Nanobody mutations against a DUF1987 domain-containing protein

A surface that mixes greasy and charged side chains poses a chemical problem: a binder has to shield the first kind from water without leaving the second buried and unpaired. The mostly helical site on this target, a DUF1987 domain-containing protein from Bacteroidota, is such a surface, and the binder is a nanobody (VHH). All structures and outcomes here are computed predictions, not laboratory measurements.

Target sequence: MDIIILKETYDTPKVVLDKDKGIFEISGRSYPEDTAEFYIPILGWITEYVENANENTKFVFKMDYFNSSSYKPFLDILLKLSKLSAAGGNVQVEWYYKEGDWNVKEAGEEFAEIVDLSFTYKTFE

Starting nanobody: QVQLVESGGGLVQAGGSLRLSCAASGSLDNTHWAGWYRQAPGKQRELVAAIMLIQTIHYADSVKGRFTLSRDNAKNTVYLQMNSLKPEDTAVYYCNVTVTPRYWGQGTQVTVSS

Backbone model:
Amino acid sequence: MDIIILKETYDTPKVVLDKDKGIFEISGRSYPEDTAEFYIPILGWITEYVENANENTKFVFKMDYFNSSSYKPFLDILLKLSKLSAAGGNVQVEWYYKEGDWNVKEAGEEFAEIVDLSFTYKTFE
Amino acid sequence: QVQLVESGGGLVQAGGSLRLSCAASGSLDNTHWAGWYRQAPGKQRELVAAIMLIQTIHYADSVKGRFTLSRDNAKNTVYLQMNSLKPEDTAVYYCNVTVTPRYWGQGTQVTVSS
């Protein structure tokens, strides 16, 4: 399965999707000019991954910022992982937020209310 | 503490409509979430519809296209318009305006007869 490695930019996150190493991370800032264009290959990768997933999947969100248009792709990623969990996969979500960034933390809590996945909340500087 | 009063439930024939209201009062600072939940006999409480932090609205698949969630901030009231009701929509309906902590009141009964 191909690897996705995207470097962080001013308006797009770092993305690392590597099945063999068990690395699943989105981090940095997300307010792409064309949100659908940016997230389509990431969602396609996740769709393929969940068809033949690792026994354990730890998906990491470590966001400095993300805009309103990024909520739907994030929810779509989480819903695909939730289907994997419902099929018997072991799926965990690590949701990082900057110390004092209550909006990012609350967004994680709202996602966790919608999807049936185990969230662990962690702070960073 | 936020105080919530659910109303608008009742008995309705299949295919009918009801509009539920959730009036919120008390300490409403930092309340961004608005969610409707339901619990049928012998089942766990489930989320039906929610307004998220960014004003995006989520609907459970079982109610998409039939239920409409709205908020009137001037009245501190959240509405759930339920159309094309089915017997499987029968449940006690609860609302909340916070995700954590969760507050559960008495709810409002919706009964849909065939």

Numbering runs sequentially along each chain and follows no antibody scheme. Each mutant is made from, and compared with, the best design so far, called the template.

The first mutant changes threonine 56 to phenylalanine in CDR2, where the threonine has no lasting contact with the target. The predicted effect is strongly negative. No reliable binding arrangement emerges, so contacts cannot explain the loss; perhaps the loop as it stands cannot accommodate a large ring.

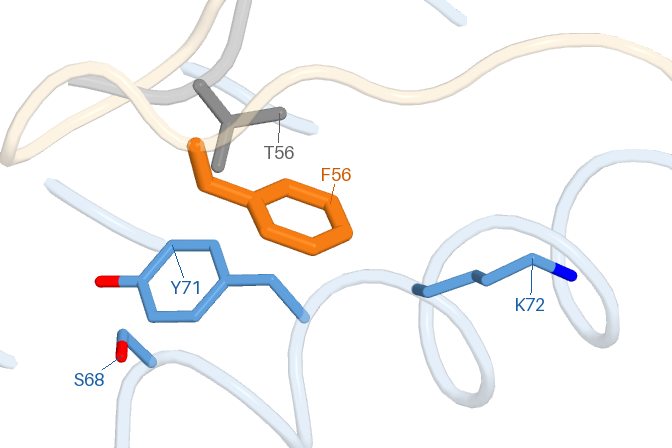
Threonine 56 to phenylalanine near target Ser68, Tyr71 and Lys72, with the old side chain gray, the new one orange and target residues blue. Each close-up shows one of several predicted models, with close polar atoms joined by dashes; only those that persist from model to model count as bonds in the text.

Two CDR2 mutations come together, methionine 52 to phenylalanine and histidine 58 to tyrosine. Met52 nestles among target Tyr71, Glu110, Phe111 and Ile114, and His58 also touches Ile114. The pair is predicted to destabilize the complex severely, leaving its geometry uncertain. A rigid ring may fit poorly where flexible methionine sits, but neither mutation can be blamed separately.

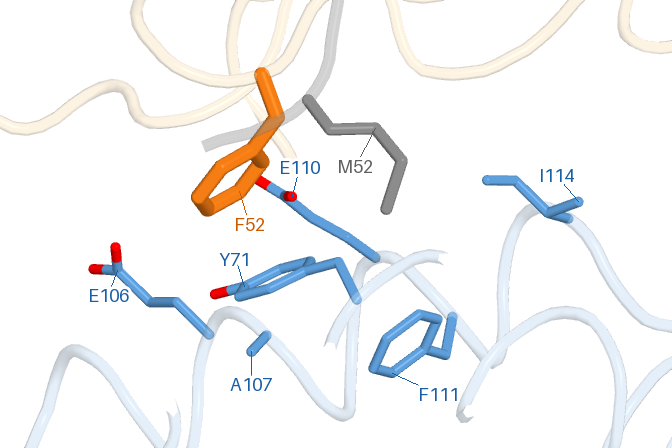
Methionine 52 to phenylalanine, laid onto the template's pose near target Tyr71, Glu110, Phe111 and Ile114.

Isoleucine 54 to asparagine alters a CDR2 residue that rests against target Ser68 and Tyr71. This mutant is predicted to bind much more weakly and cannot be placed with confidence. A polar amide is probably a poor substitute for hydrocarbon beside the tyrosine ring.

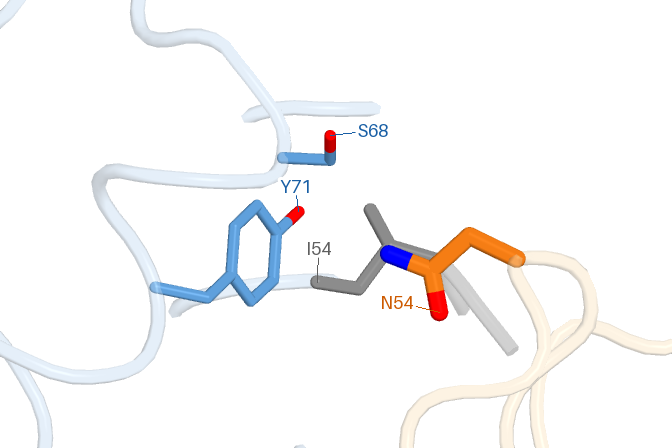
Isoleucine 54 to asparagine, overlaid on the template's pose beside target Ser68 and Tyr71.

In CDR1, tryptophan 33 to valine shrinks a side chain that lies on target Glu110 and Glu113. The result is a large predicted loss, with no well-defined complex. Valine presumably cannot cover the glutamates' carbon chains as the broad indole does.

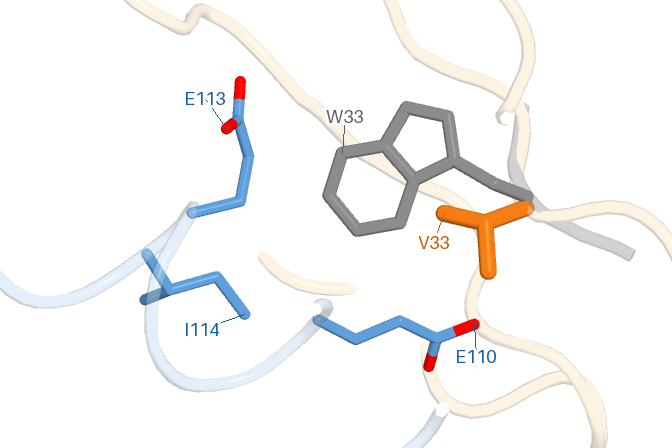
Tryptophan 33 to valine in the template's pose, with target Glu110, Glu113 and Ile114.

Leucine 53 to serine is combined with threonine 56 to phenylalanine in CDR2. Leu53 touches target Asn103 and makes a backbone hydrogen bond to target Glu110, while Thr56 has no steady partner. The predicted effect is strongly positive, and this double mutant becomes the template.

Ser53 now meets target Tyr71, and Phe56 lies against target Tyr71, Lys72 and Leu75. Binder Trp33 gains target Ile114 and binder His58 gains target Leu75, while binder His32 loses its hydrogen bond to target Glu106 and binder Ile54 leaves target Ser68 and Tyr71. Since Phe56 alone fares badly, the smaller residue at 53 may let the loop settle so that the ring reaches a nonpolar patch. Ser53 is not tested without Phe56.

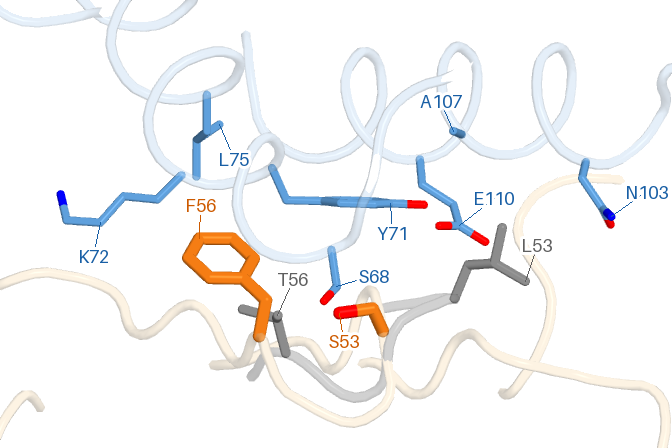
Leucine 53 to serine and threonine 56 to phenylalanine, with target Tyr71, Lys72, Leu75, Asn103 and Glu110.

Phenylalanine 56 to glycine removes the ring from target Tyr71, Lys72 and Leu75, while arginine 102 to lysine alters the CDR3 residue salt-bridged to target Glu113. The mutant is predicted to bind more weakly. Neither new residue keeps a steady contact, and binder Met52 slips off target Glu110 and Phe111, although binder Ser53 gains hydrogen bonds to Glu110. Either mutation could account for the loss.

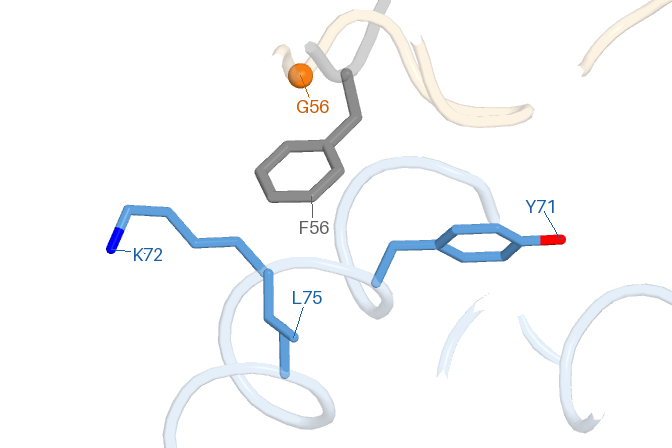
Phenylalanine 56 to glycine beside target Tyr71, Lys72 and Leu75.

Threonine 100 to arginine changes a CDR3 residue that only grazes target Glu109. The predicted loss is large, and the binder has no dependable placement. Nearby acidic groups are apparently not enough to make a positive charge useful here.

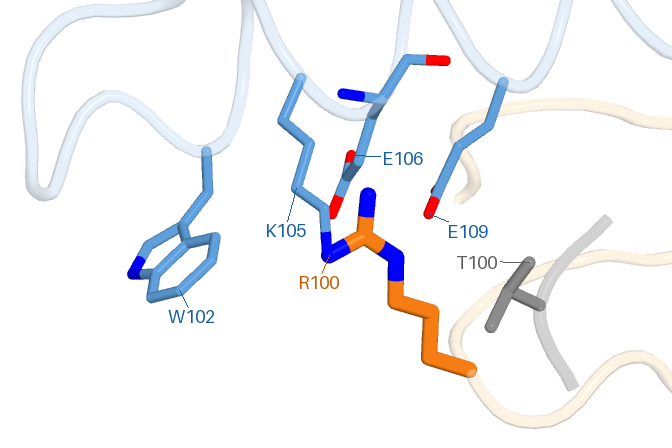
Threonine 100 to arginine, laid onto the template's pose near target Trp102, Lys105, Glu106 and Glu109.

Arginine 102 to glycine deletes the binder side chain that pairs with target Glu113. This is predicted to destabilize the complex greatly, and no convincing structure results. Losing the salt bridge is a likely cause, though added CDR3 flexibility may contribute.

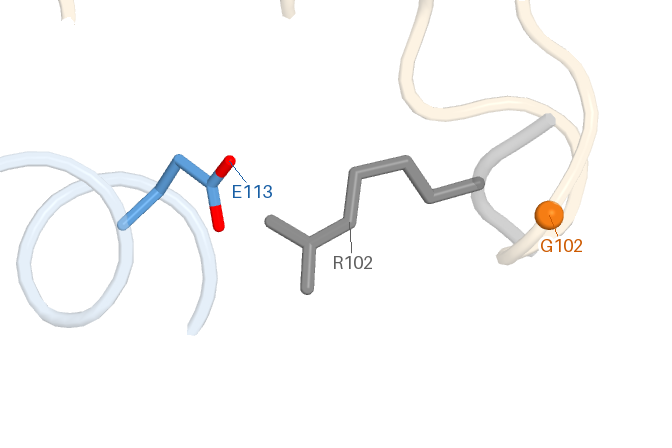
Arginine 102 to glycine in the template's pose, next to target Glu113.

The next mutant carries phenylalanine 56 to tyrosine and threonine 100 to leucine. Phe56 sits on target Tyr71, Lys72 and Leu75, and Thr100 brushes target Glu109. Predicted binding is much weaker, with the arrangement unresolved. The added hydroxyl cannot be judged apart from the leucine.

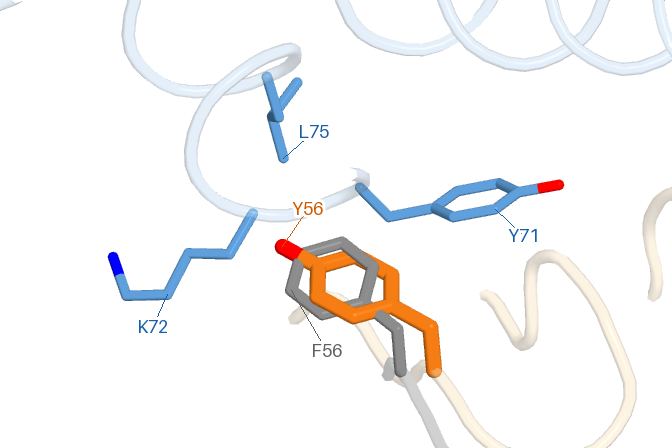
Phenylalanine 56 to tyrosine, overlaid on the template's pose with target Tyr71, Lys72 and Leu75.

Valine 99 to lysine and threonine 100 to arginine add two positive charges to CDR3. Val99 lies against target Glu109, Glu110 and Glu113, with Thr100 at the edge of Glu109. The predicted effect is strongly negative, and the complex is poorly defined. Arg100 alone already does badly, so this says little about Lys99.

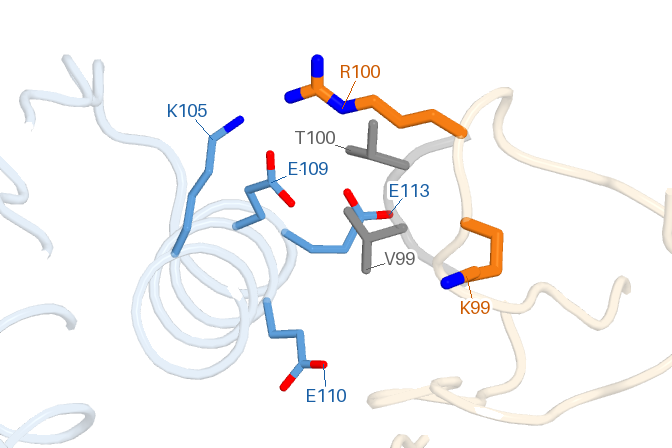
Valine 99 to lysine and threonine 100 to arginine in the template's pose, with target Lys105, Glu109, Glu110 and Glu113.

Histidine 32 to arginine lengthens a CDR1 residue that has no steady target contact in this template. Predicted binding is essentially unchanged, and the mutation is not kept. Arg32 forms a salt bridge with target Glu113 as the binder shifts. Binder Trp33 gains a hydrogen bond to Glu113, framework Tyr37 trades Glu113 for the backbone of target Ile114, framework Leu47 reaches target Leu79, and binder Ser53 leaves target Tyr71. The gains and losses seem to cancel.

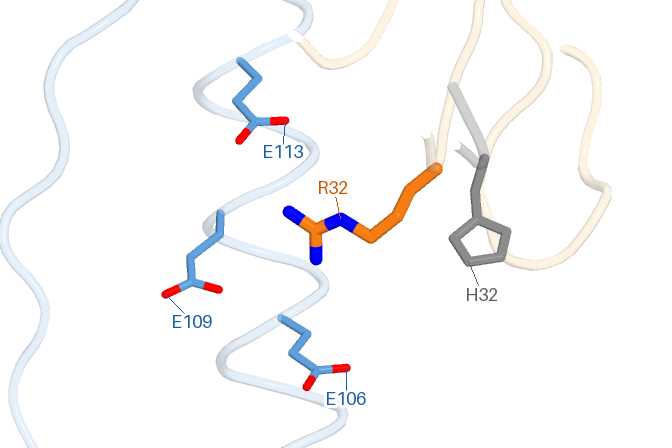
Histidine 32 to arginine near target Glu106, Glu109 and Glu113, with the template laid onto the new pose.

Tryptophan 33 to valine returns on the current template, where the indole covers target Glu110, Glu113 and Ile114. It is predicted to bind far more weakly. Val33 still touches Glu110 and Ile114 but not Glu113, and the binder shifts so that its Tyr37 also leaves that glutamate. The small side chain probably leaves too much of this helix uncovered.

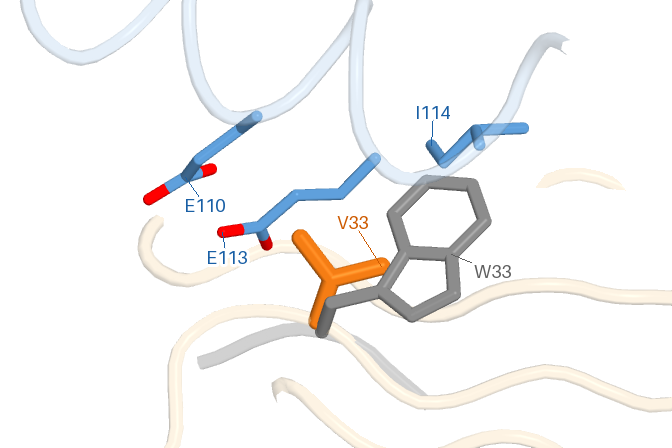
Tryptophan 33 to valine near target Glu110, Glu113 and Ile114, with the template laid onto the new pose.

Threonine 100 to asparagine and arginine 102 to serine replace, respectively, a glancing contact with target Glu109 and the salt bridge to target Glu113. A large predicted loss follows, without a trustworthy binding geometry. This fits a need for the binder's Arg102, although Asn100 may share the cost.

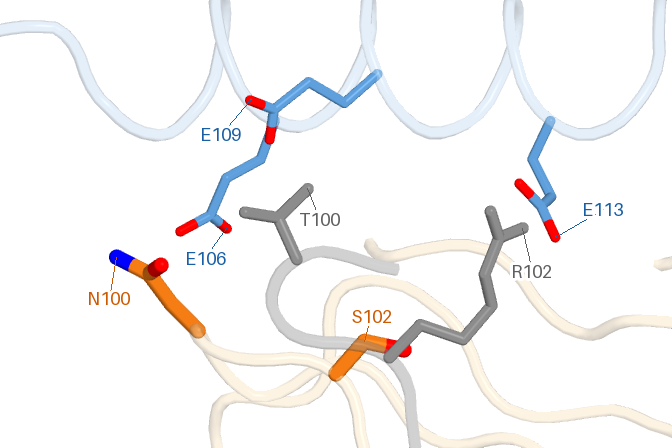
Threonine 100 to asparagine and arginine 102 to serine in the template's pose, with target Glu106, Glu109 and Glu113.

Threonine 100 to leucine is made alone, at the position that skims target Glu109. It is predicted to destabilize the complex sharply, and the binder finds no clear seat. So slight a contact does not explain this; threonine may instead support the shape of CDR3. Leu100 could also account for the earlier loss with Tyr56.

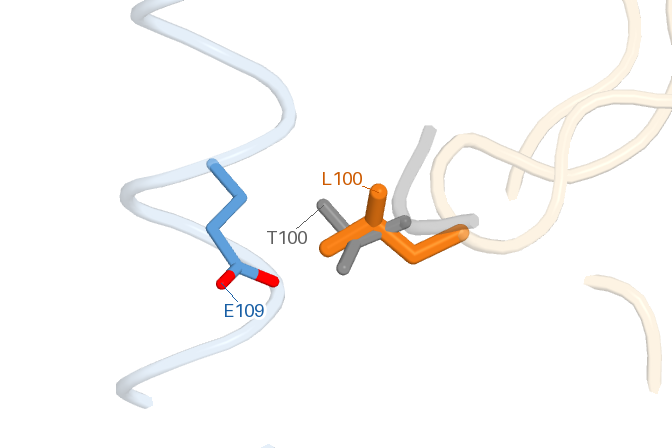
Threonine 100 to leucine beside target Glu109.

Valine 99 to glycine removes the CDR3 side chain lying against target Glu109, Glu110 and Glu113. The mutant is predicted to bind more tightly and becomes the template. Gly99 makes only light contact with Glu113, but the binder shifts: its Trp33 hydrogen-bonds to Glu113, its Tyr37 moves from Glu113 to the backbone of target Ile114, its Leu47 meets target Leu79, and its Ser53 leaves target Tyr71. Similar shifts accompany Arg32 and Val33 without a gain, so the movement alone is not the explanation. Glycine may let the loop sit more comfortably against the helix.

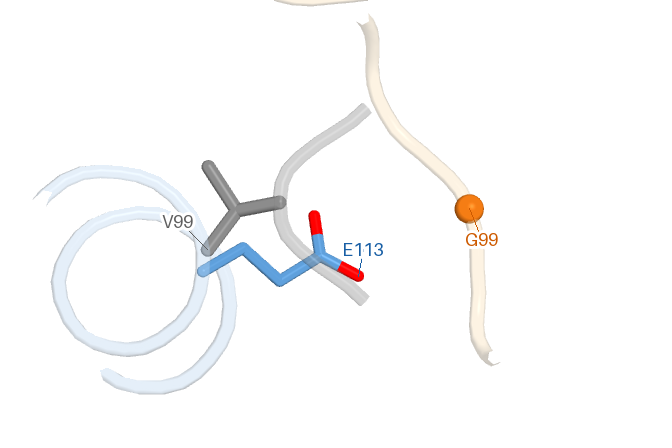
Valine 99 to glycine near target Glu113, with the previous template laid onto the new pose.

Serine 53 to asparagine and glycine 99 to alanine enlarge two small residues. Ser53 now hydrogen-bonds to target Glu110 through both backbone and side chain, and Gly99 lies just within reach of target Glu113. The predicted effect is strongly negative, with no credible placement. Crowding at either position is plausible, but the two are not separated.

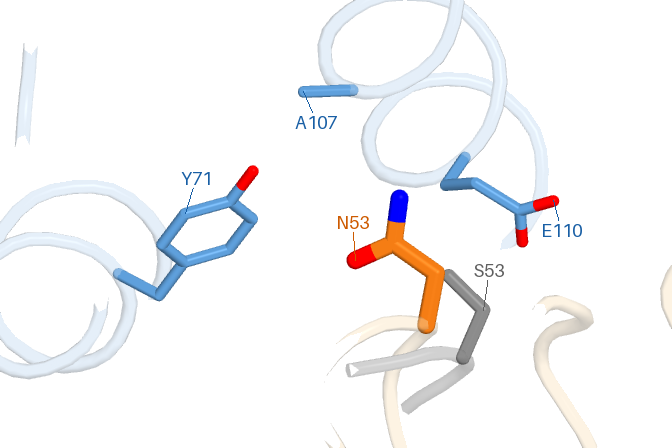
Serine 53 to asparagine among target Tyr71, Ala107 and Glu110.

Histidine 58 to tyrosine changes a CDR2 residue that now rests on target Leu75 and Leu79. It is predicted to stabilize the complex and is carried into the template. Tyr58 keeps both leucines, adds contact with target Lys72 and hydrogen-bonds to target Asp76. The phenol seems well matched to a greasy patch with an acidic rim. This casts suspicion on Phe52 in the earlier pairing with Tyr58, though that template was different.

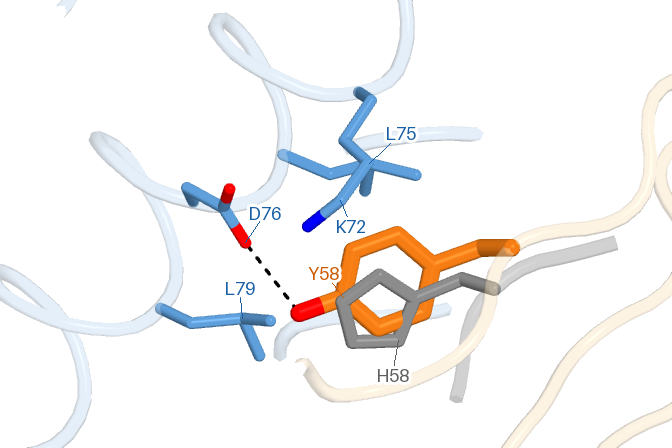
Histidine 58 to tyrosine with target Lys72, Leu75, Asp76 and Leu79.

Threonine 98 to lysine puts a positive charge at a CDR3 position in marginal contact with target Glu113. The predicted effect is neutral, and the template stays. Lys98 engages the glutamate no more than threonine does, which probably explains the indifference.

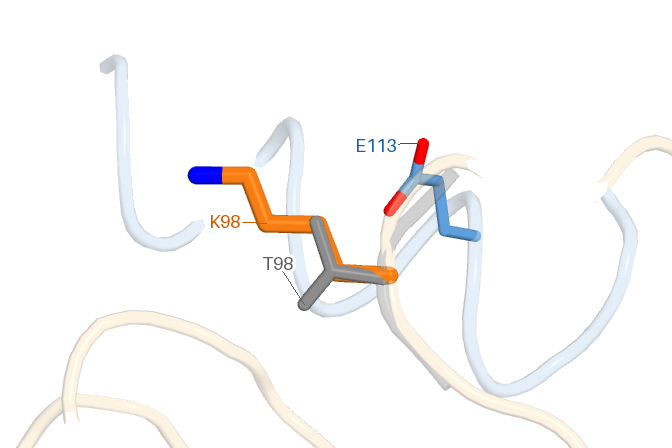
Threonine 98 to lysine near target Glu113.

Tryptophan 33 to lysine replaces the ring that spans target Glu110, Glu113 and Ile114 and hydrogen-bonds to Glu113. The outcome is a large predicted loss. Lys33 touches Glu110 and forms a salt bridge with Glu113, but misses Ile114. Binder Tyr37 and Leu47 also lose Ile114, and binder Gly99 loses a backbone hydrogen bond to Glu113. A charge pair apparently cannot replace the indole's broad surface.

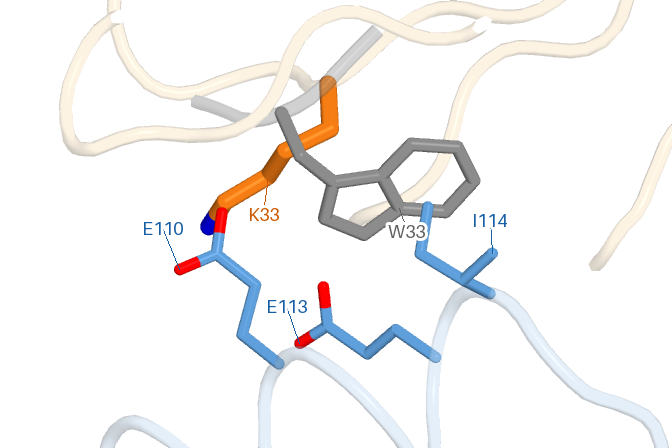
Tryptophan 33 to lysine with target Glu110, Glu113 and Ile114.

The best design carries leucine 53 to serine, threonine 56 to phenylalanine, histidine 58 to tyrosine and valine 99 to glycine. It is predicted to bind much more tightly than the starting nanobody, and its interface is modelled with confidence.

Final sequence: QVQLVESGGGLVQAGGSLRLSCAASGSLDNTHWAGWYRQAPGKQRELVAAIMSIQFIYYADSVKGRFTLSRDNAKNTVYLQMNSLKPEDTAVYYCNVTGTPRYWGQGTQVTVSS

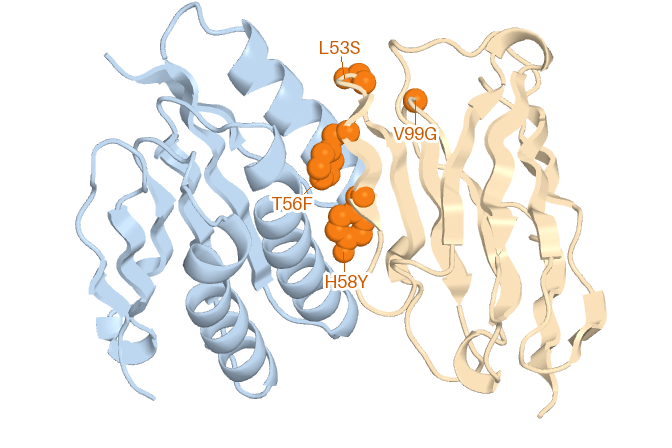
The whole final complex, with the target pale blue, the binder pale orange and side chains that differ from the start as orange spheres.

Against this target, the predictions favor nonpolar and aromatic cover from CDR2: Met52 among target Tyr71, Phe111 and Ile114, Ile54 and Phe56 at target Tyr71, and Tyr58 across target Leu75 and Leu79 with its hydroxyl at Asp76. Phe56 is favored only in the company of the small Ser53, which bonds to target Glu110. Around target Glu113, they favor the binder's broad Trp33, a glycine at 99 and Arg102, which in the final model bonds to the backbone of Glu113 and lies against target Asp116. Framework Tyr37 and Leu47 hold target Ile114, and framework Asp61 pairs with target Lys72.

The predictions argue against trading the binder's Trp33 for a small or charged residue, making its Ile54 polar, enlarging its Thr100 or removing its Arg102. Extra positive charge near the target's glutamates brings no predicted gain in any mutant tried, even when a salt bridge forms. What the site appears to reward is well-seated aromatic rings, with small residues at binder positions 53 and 99.